The target was an integrase from Nitrosopumilales.

Target sequence: MKTIDIHNSKKRIEYAKLTIQKRFSEDNSKTACRFLDRLRLDNKSHGRVANYAECIRRILEIKDDKKIQEWSKEDIEQIHKTIADSDYANSVKKDTLLALKRLSLCGSLEIIKF

Starting minibinder sequence: QPLSDKEMIRELMDRVAEIASSKDKSAADKAEIRALVRMIIRLLARDGDYAEYFGFDDDDVDDFLDYALAFRREAAQQ

Predicted complex (target, then binder):
């Protein structure tokens, strides 16, 4: 039986994480990678995790001058508007805006010490 | 003595985890979990006001619940 594209999705995730770590601030790269790693713990498919990683890259290309945990409503609105007004396909916009919502919320949880 | 927002979030997460660990969760248990998670989201969003900006349907709440439980488990292992 042939292995489906699981290997390719794992490579996509690894490549995306390395790209994020190379291109973006240390703080936001750490937050993004933790978010992606916790999706793995939650048994999300490799394909879903890879898609999230690509969405996060698009988000951080817009704003990386401030920690995700500290983004204000106005910061998030500006990112949202940039994505909504972009030339991306509608499905890419929808996925990226969903990722923005969930990343910003999950980032805020990280200030809590359990 | 009133709890801080962070203390309240911890207590709400403890209650969520207690219900979520039950083997025989009823529809009422699932509804209680979602209500508790929405309270957590509101407390987290106070400074950023982003919860009011986005709106969070039940799918968003369920996704956040999964993330938060994983984060809590990871923190407990450190």
């Amino acid at each position: 039986m042939k292995t489906i594209d699981i290997h390719n999705s794992k490579k996509r995730i690894e490549y995306a994480k390395l790209t994020i770590q190379k291109r973006f601030s240390e703080d936001n790269s750490k937050t993004a990678c933790r978010f992606l790693d916790r999706l793995r713990l939650d048994n999300k498919s490799h394909g879903r995790v890879a898609n999230y990683a690509e969405c996060i890259r698009r988000i951080l290309e817009i704003k990386d001058d401030k920690k995700i945990q500290e983004w204000s409503k106005e910061d998030i609105e500006q990112i949202h508007k940039t994505i909504a007004d972009s030339d991306y396909a509608n499905s890419v916009k929808k996925d990226t805006l969903l990722a923005l919502k969930r990343l910003s919320l999950c980032g805020s949880l990280e200030i809590i010490k359990f | 003595q009133p709890l801080s927002d962070k203390e309240m979030i911890r207590e709400l997460m403890d209650r969520v985890a207690e219900i979520a660990s039950s083997k025989d969760k009823s529809a009422a248990d699932k509804a209680e979990i979602r209500a508790l998670v929405r309270m957590i989201i509101r407390l987290l969003a106070r400074d950023g006001d982003y919860a009011e900006y986005f709106g969070f349907d039940d799918d968003d709440v369920d996704d956040f619940l999964d993330y938060a439980l994983a984060f809590r488990r990871e923190a407990a292992q450190q």

All structures and binding effects described here were computed, and experiments might show otherwise.

## Round 1

The p.Leu44Val/p.Tyr67Phe variant's predicted affinity was far lower than that of the starting design, which remained the current lead. In the binder's fourth helix, Tyr67 had hydrogen-bonded to target Arg38 and Glu110. Phenylalanine, lacking the hydroxyl, lost both bonds and the contact with target Phe35. Val44, in the second helix, still met target Leu109 and Ile112, so position 67 seemed the likelier cause.

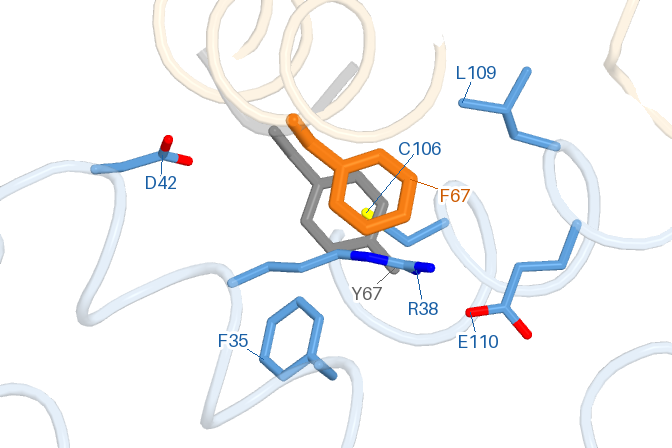
The p.Tyr67Phe site, with the old side chain gray, the new one orange, and target residues including Phe35, Arg38 and Glu110 blue. These views use one predicted model apiece and draw its polar contacts as dashes; the text goes by what most predictions agree on, which may be fewer bonds.

## Round 2

With p.Arg10Asn/p.Tyr53Trp/p.Asp59Glu, predicted binding weakened, and the variant was dropped. In the binder's first helix, the shorter Asn10 lost arginine's hydrogen bond to the target Lys113 backbone. Trp53, in the third helix, lay against target Ile76, Glu77 and His80 but lacked tyrosine's hydrogen bond to the histidine. Either loss could have mattered, while binder residue 59 stayed peripheral.

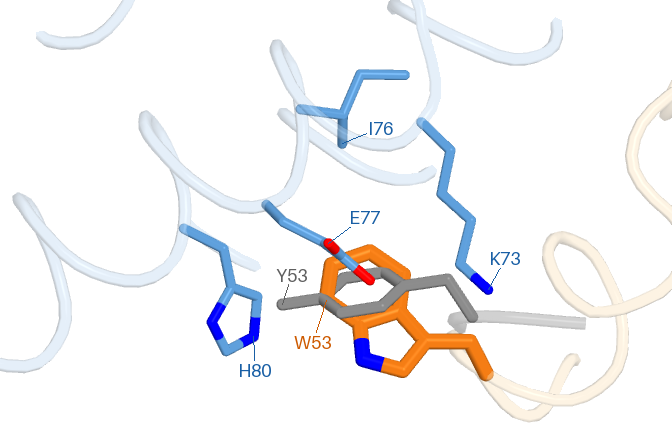
The p.Tyr53Trp site with target Lys73, Ile76, Glu77 and His80.

## Round 3

According to the structural model, p.Ile41Phe/p.Tyr53Phe/p.Ala70Ile greatly decreased binding, and the current lead stood. The variant could not be placed reliably, leaving its contacts unknown. Binder Ile41, in the second helix, had rested on target Leu105, and binder Ala70 had grazed target Arg38. Larger side chains may have crowded these sites, and Phe53 lacked the hydroxyl that had bonded to target His80.

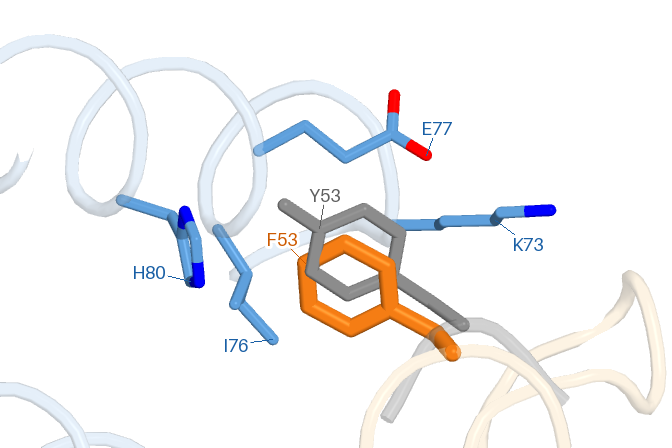
The p.Tyr53Phe site with target Lys73, Ile76, Glu77 and His80.

## Round 4

The p.Tyr50Asp/p.Phe54Tyr pair was predicted to make the design bind far worse and was discarded. No dependable complex emerged. Both original rings had touched target Ile76, and Phe54, in a binder loop, also reached target Leu100 and Lys101. A new charge and hydroxyl plausibly suited this largely nonpolar patch poorly, since polar groups are costly to remove from water.

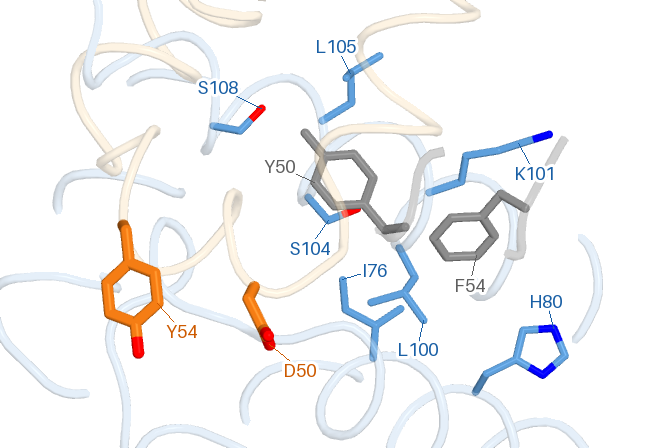
The p.Tyr50Asp/p.Phe54Tyr variant laid onto the earlier pose, near target Ile76, Leu100 and Lys101.

## Round 5

The computed affinity of p.Phe64Arg/p.Asp66Lys/p.Tyr67Phe fell far below that of the current lead, which was retained. The variant's binding geometry was uncertain. Binder Lys66 might have relieved repulsion from target Asp42, but Arg64 put a charge where phenylalanine had covered target Leu105, Cys106 and Leu109. The hydroxyl of binder Tyr67 was also gone again.

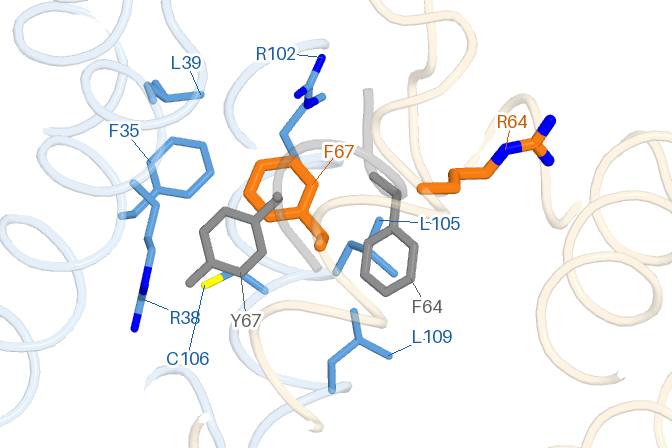
The p.Phe64Arg/p.Tyr67Phe sites with target Arg38, Leu105, Cys106 and Leu109.

## Round 6

With p.Met13Asp/p.Tyr67Ser, modelled binding weakened sharply, and neither substitution was kept. Binder Met13, in the first helix, had leaned on target Phe114, while binder Tyr67 had spanned target Phe35, Arg38, Cys106 and Leu109. Aspartate and serine probably offered too little nonpolar surface, though there was no reliable structure to confirm it.

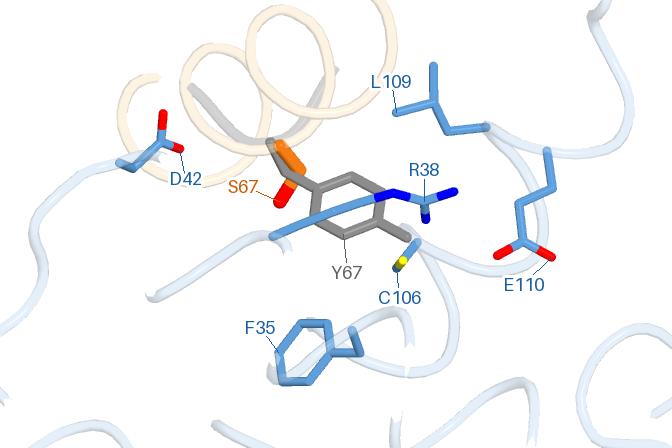
The p.Tyr67Ser site with target Phe35, Arg38, Cys106 and Leu109.

## Round 7

In the model, p.Ile41Phe/p.Asp59Tyr greatly decreased binding, so the starting design stayed. Binder Asp59 had only brushed target Arg102. Both variants carrying Phe41 lacked a credible placement, hinting that a rigid ring fitted poorly beside target Leu105, although that substitution was never tested alone.

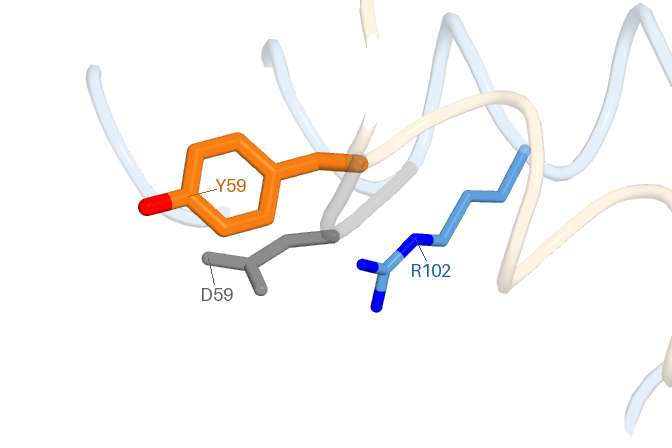
The p.Asp59Tyr site with target Arg102.

## Round 8

The p.Phe56Tyr/p.Glu74Asp pair was predicted to make the design bind better, and this variant became the current lead. Binder loop residue Tyr56 preserved the ring's contacts with target Lys101 and Leu105. The shorter Asp74, in the fourth helix, gave up a salt bridge to target Arg38. Elsewhere, binder Tyr50 gained a hydrogen bond to the target Trp71 backbone. These mixed changes did not clearly explain the gain.

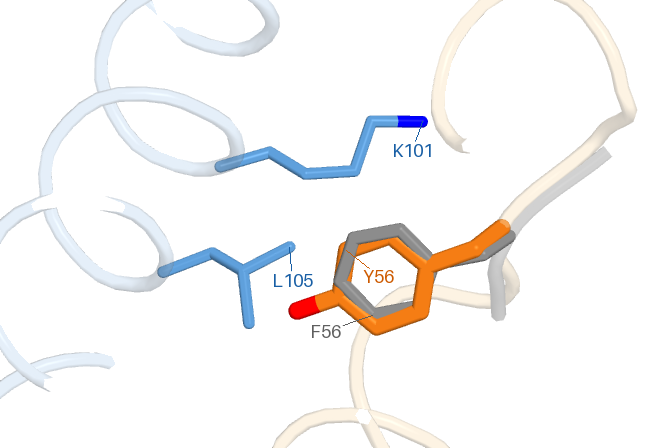
The p.Phe56Tyr site with target Lys101 and Leu105.

## Round 9

The expected affinity of p.Leu44Ala/p.Asp60Ala/p.Ala75Ile was far lower than the current lead's, and the variant was set aside. Its position on the target was unresolved. Alanine could not reproduce binder Asp60's salt bridges to target Lys101 and Arg102, and probably fell short of binder Leu44's reach to target Leu105, Ser108 and Leu109. Binder Ala75 had been marginal.

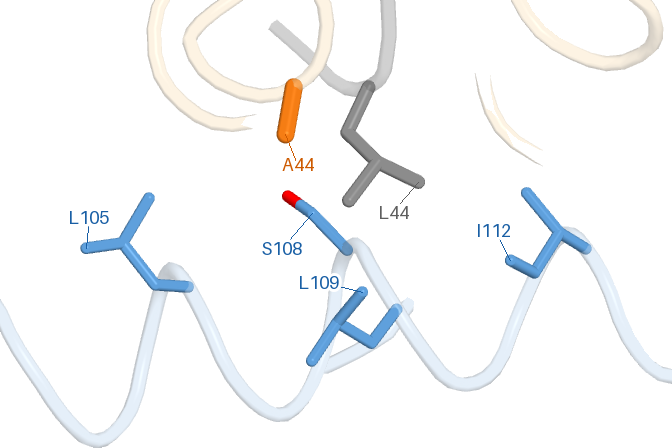
The p.Leu44Ala site with target Leu105, Ser108, Leu109 and Ile112.

## Round 10

With p.Asp59Gln/p.Asp63Phe, predicted binding held about steady, leaving the current lead in place. In the binder's fourth helix, residue 63 traded salt bridges to target Lys44 and Arg102 for broad packing against those residues and target Phe35, Leu39, Tyr52 and Cys106. Binder Asp66 picked up a bridge to target Lys44, and binder Gln59 stayed peripheral. Gains and losses may have cancelled.

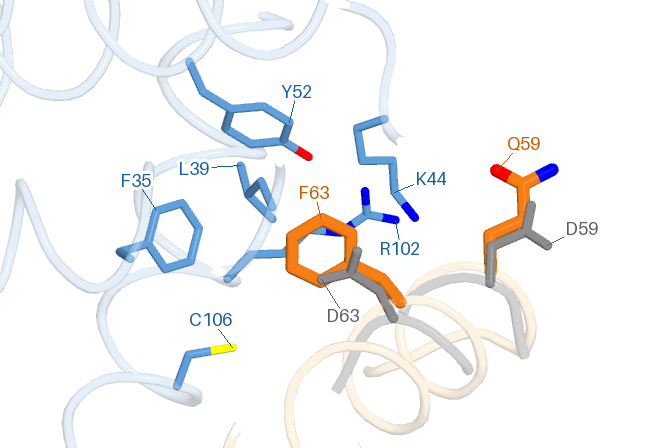
The p.Asp59Gln/p.Asp63Phe sites with target Phe35, Leu39, Tyr52 and Arg102.

## Round 11

According to the model, p.Tyr67Arg/p.Ala70Leu greatly decreased binding, and the pair was dropped. Binder Arg67 formed a salt bridge with target Asp42 but lost tyrosine's contacts with target Arg38, Leu109 and Glu110. Binder Leu70 only skimmed target Arg38, against which alanine had nestled. The new charge pair apparently could not repay the lost packing.

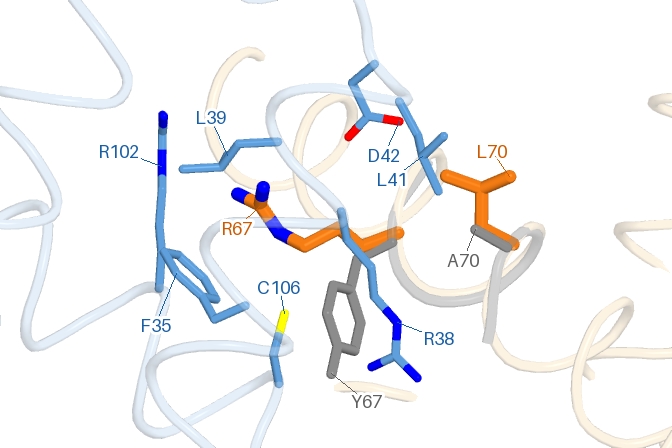
The p.Tyr67Arg/p.Ala70Leu sites with target Phe35, Arg38 and Asp42.

## Round 12

The p.Ile9Arg/p.Phe71Gly/p.Arg72Gln set was predicted to make the design bind far worse and was rejected. No trustworthy complex was obtained. Binder Ile9 had touched target Ile112, and binder Phe71 and Arg72 had both met target Phe114. Arginine at position 9 may have clashed with this nonpolar tail, and glycine may have loosened the fourth helix.

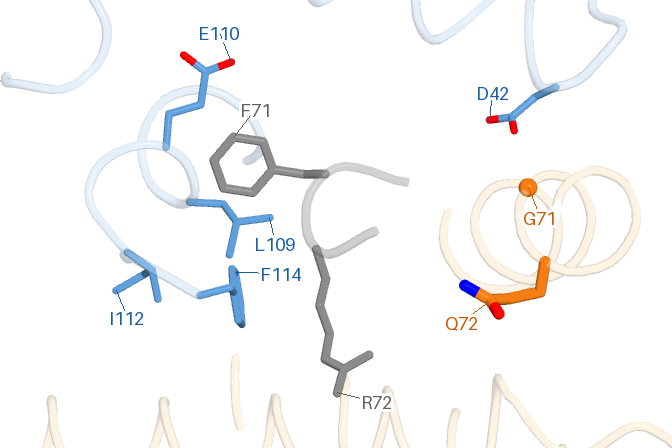
The p.Phe71Gly/p.Arg72Gln sites laid onto the earlier pose, near target Leu109, Ile112 and Phe114.

## Round 13

The modelled affinity of p.Asp49Arg/p.Asp60Glu/p.Tyr67Met was far below that of the current lead, which stayed. Binder residue 49 exchanged a salt bridge with target Lys73 for a hydrogen bond to the target Gln69 backbone. Binder Glu60 paired with target Lys101 but no longer Arg102, and binder Met67 retained only target Cys106 and Leu109. The losses probably added up.

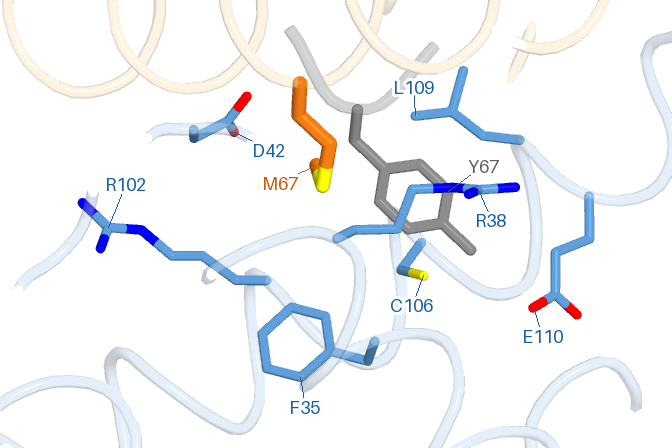
The p.Tyr67Met site with target Phe35, Arg38, Cys106 and Leu109.

## Round 14

With p.Lys6Asp/p.Asp63Phe, predicted binding improved, and both substitutions entered the current lead. Binder Phe63 again replaced salt bridges with packing on target Phe35, Leu39, Lys44, Tyr52 and Arg102, whose rings and aliphatic segments suit an aromatic partner. In the first helix, Asp6 kept target Ile112 but lost Ile111. Since Phe63 had brought no net gain in round 10, its accompanying substitution seemed to matter, for reasons the contacts left unclear.

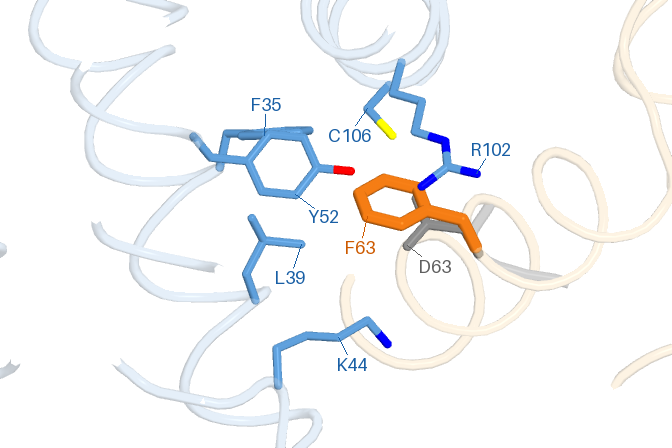
The p.Asp63Phe site with target Phe35, Leu39, Tyr52 and Arg102.

## Round 15

In the structural model, p.Asp6Glu/p.Phe63Met left binding essentially unaffected, and the pair was not adopted. Binder Met63 touched target Leu39, Arg102 and Cys106 but lost Phe35, Lys44 and Tyr52. Binder Glu6 added a hydrogen bond to the target Lys113 backbone, which may have compensated.

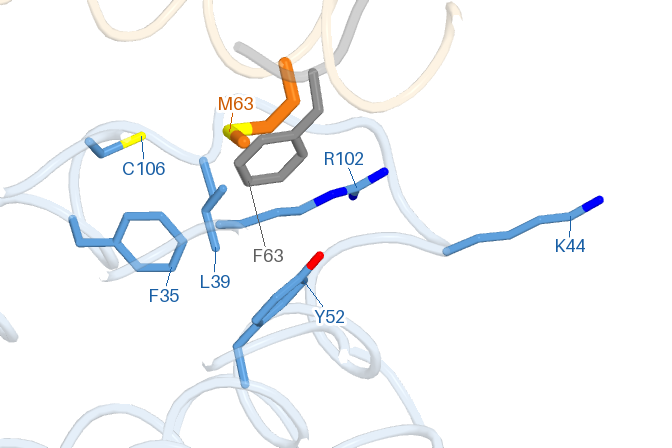
The p.Phe63Met site with target Phe35, Leu39, Arg102 and Cys106.

## Round 16

The p.Phe63Met/p.Ala70Val/p.Ala75Glu set was predicted to make little difference to binding, so the current lead stood. Binder Met63 reached only target Arg102 and Cys106, while binder Val70 and Glu75 made firmer contact with target Arg38 and Phe114, respectively. This second neutral result suggested that position 63 tolerated a flexible nonpolar chain.

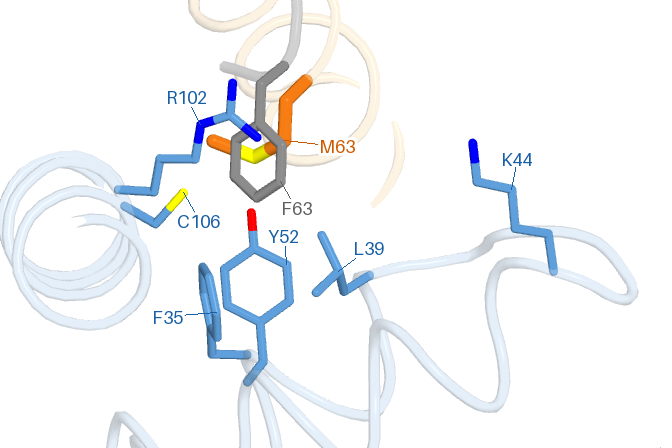
The p.Phe63Met site with target Leu39, Tyr52, Arg102 and Cys106.

## Round 17

The computed affinity of p.Leu44Met/p.Phe64Gln was far lower than the current lead's, and the variant was discarded. Binder Gln64 kept target Leu105 but lost Cys106 and Leu109, while binder Met44 lost target Ile112. As in round 5, a polar residue seemed a poor replacement for the ring on this hydrophobic helix face.

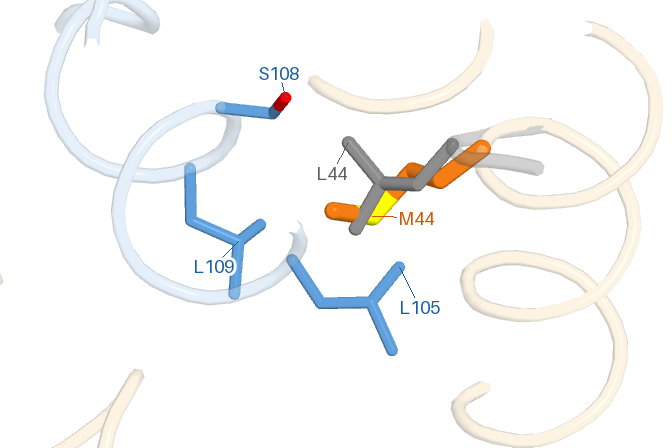
The p.Leu44Met site, with the old binder laid onto the new pose, near target Leu105, Ser108 and Leu109.

## Round 18

With p.Tyr50Ala/p.Ala51Leu/p.Ala76Met, predicted binding improved, and all three were carried forward. In the binder's third helix, Ala50 touched target Ser72, giving up tyrosine's contact with target Ile76 and hydrogen bond to Ser108. Binder Leu51 reached target Ser104 and Leu105, where alanine had made no lasting contact, and binder Asp49 gained a hydrogen bond to the target Lys73 backbone. With binder Met76 making no steady contact, repacking of the third helix was a plausible explanation.

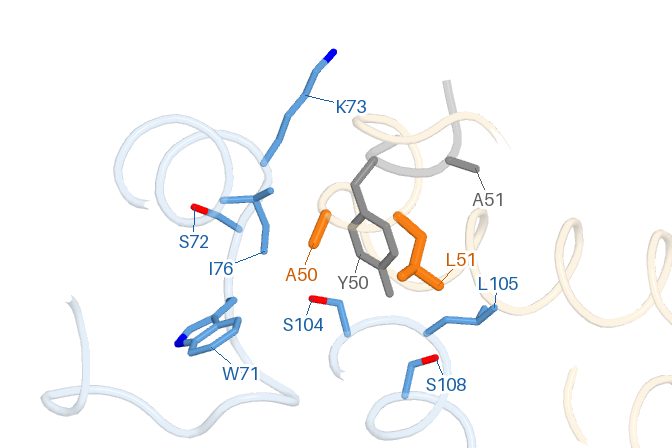
The p.Tyr50Ala/p.Ala51Leu sites with target Ser72, Ile76, Ser104 and Leu105.

## Round 19

According to the model, p.Asp47Arg/p.Tyr53Phe/p.Phe71Ala increased binding, and the variant became the current lead. In the binder's second helix, the long Arg47 reached target Ile111, whereas aspartate had lacked a steady partner. Binder Phe53 kept its packing without the hydrogen bond to target His80, and binder Phe54 gained target Ser104. Binder Ala71 retained target Arg38 but lost Leu109, Glu110 and Phe114. The new contacts may have outweighed these losses, but no substitution was isolated.

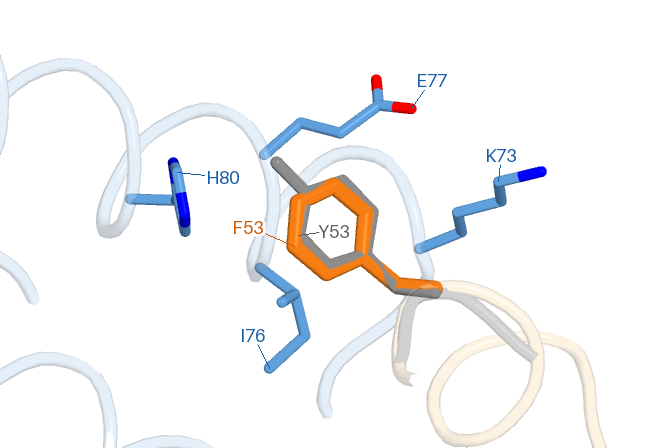
The p.Tyr53Phe site with target Lys73, Ile76, Glu77 and His80.

## The resulting design

The round 19 variant, combining the substitutions from rounds 8, 14, 18 and 19, was the best overall and was predicted to bind far better than the starting design.

Final sequence: QPLSDDEMIRELMDRVAEIASSKDKSAADKAEIRALVRMIIRLLARRGDALEFFGYDDDDVDFFLDYALAARRDAMQQ

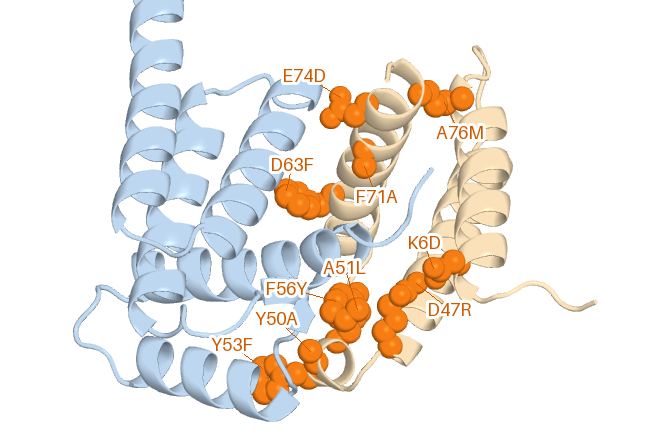
The final complex, with the target pale blue, the binder pale orange, and side chains differing from the start as orange spheres.

## What the predictions favored

Because substitutions always came in groups, individual preferences remained inferences. The predictions favored nonpolar cover for the target helix bearing Leu105, Cys106 and Leu109, supplied by binder Ile41, Leu44, Leu51 and Phe64. Binder Tyr67 added both a ring and a hydrogen-bonding hydroxyl, and every variant replacing it fared far worse. Rings at binder positions 53, 54 and 56 suited the surface around target Ile76 and Lys101, while binder Ile9 and Met13 suited the target's nonpolar tail.

The favored designs kept binder Asp49 opposite target Lys73, and binder Asp60 opposite target Lys101 and Arg102. Binder position 63 accepted aspartate, phenylalanine or methionine, and the rings at 50 and 71 were dispensable alongside suitable changes. The predictions argued against charged or polar replacements at binder positions 9, 13 and 64, phenylalanine at 41, and replacing Leu44 or Tyr67.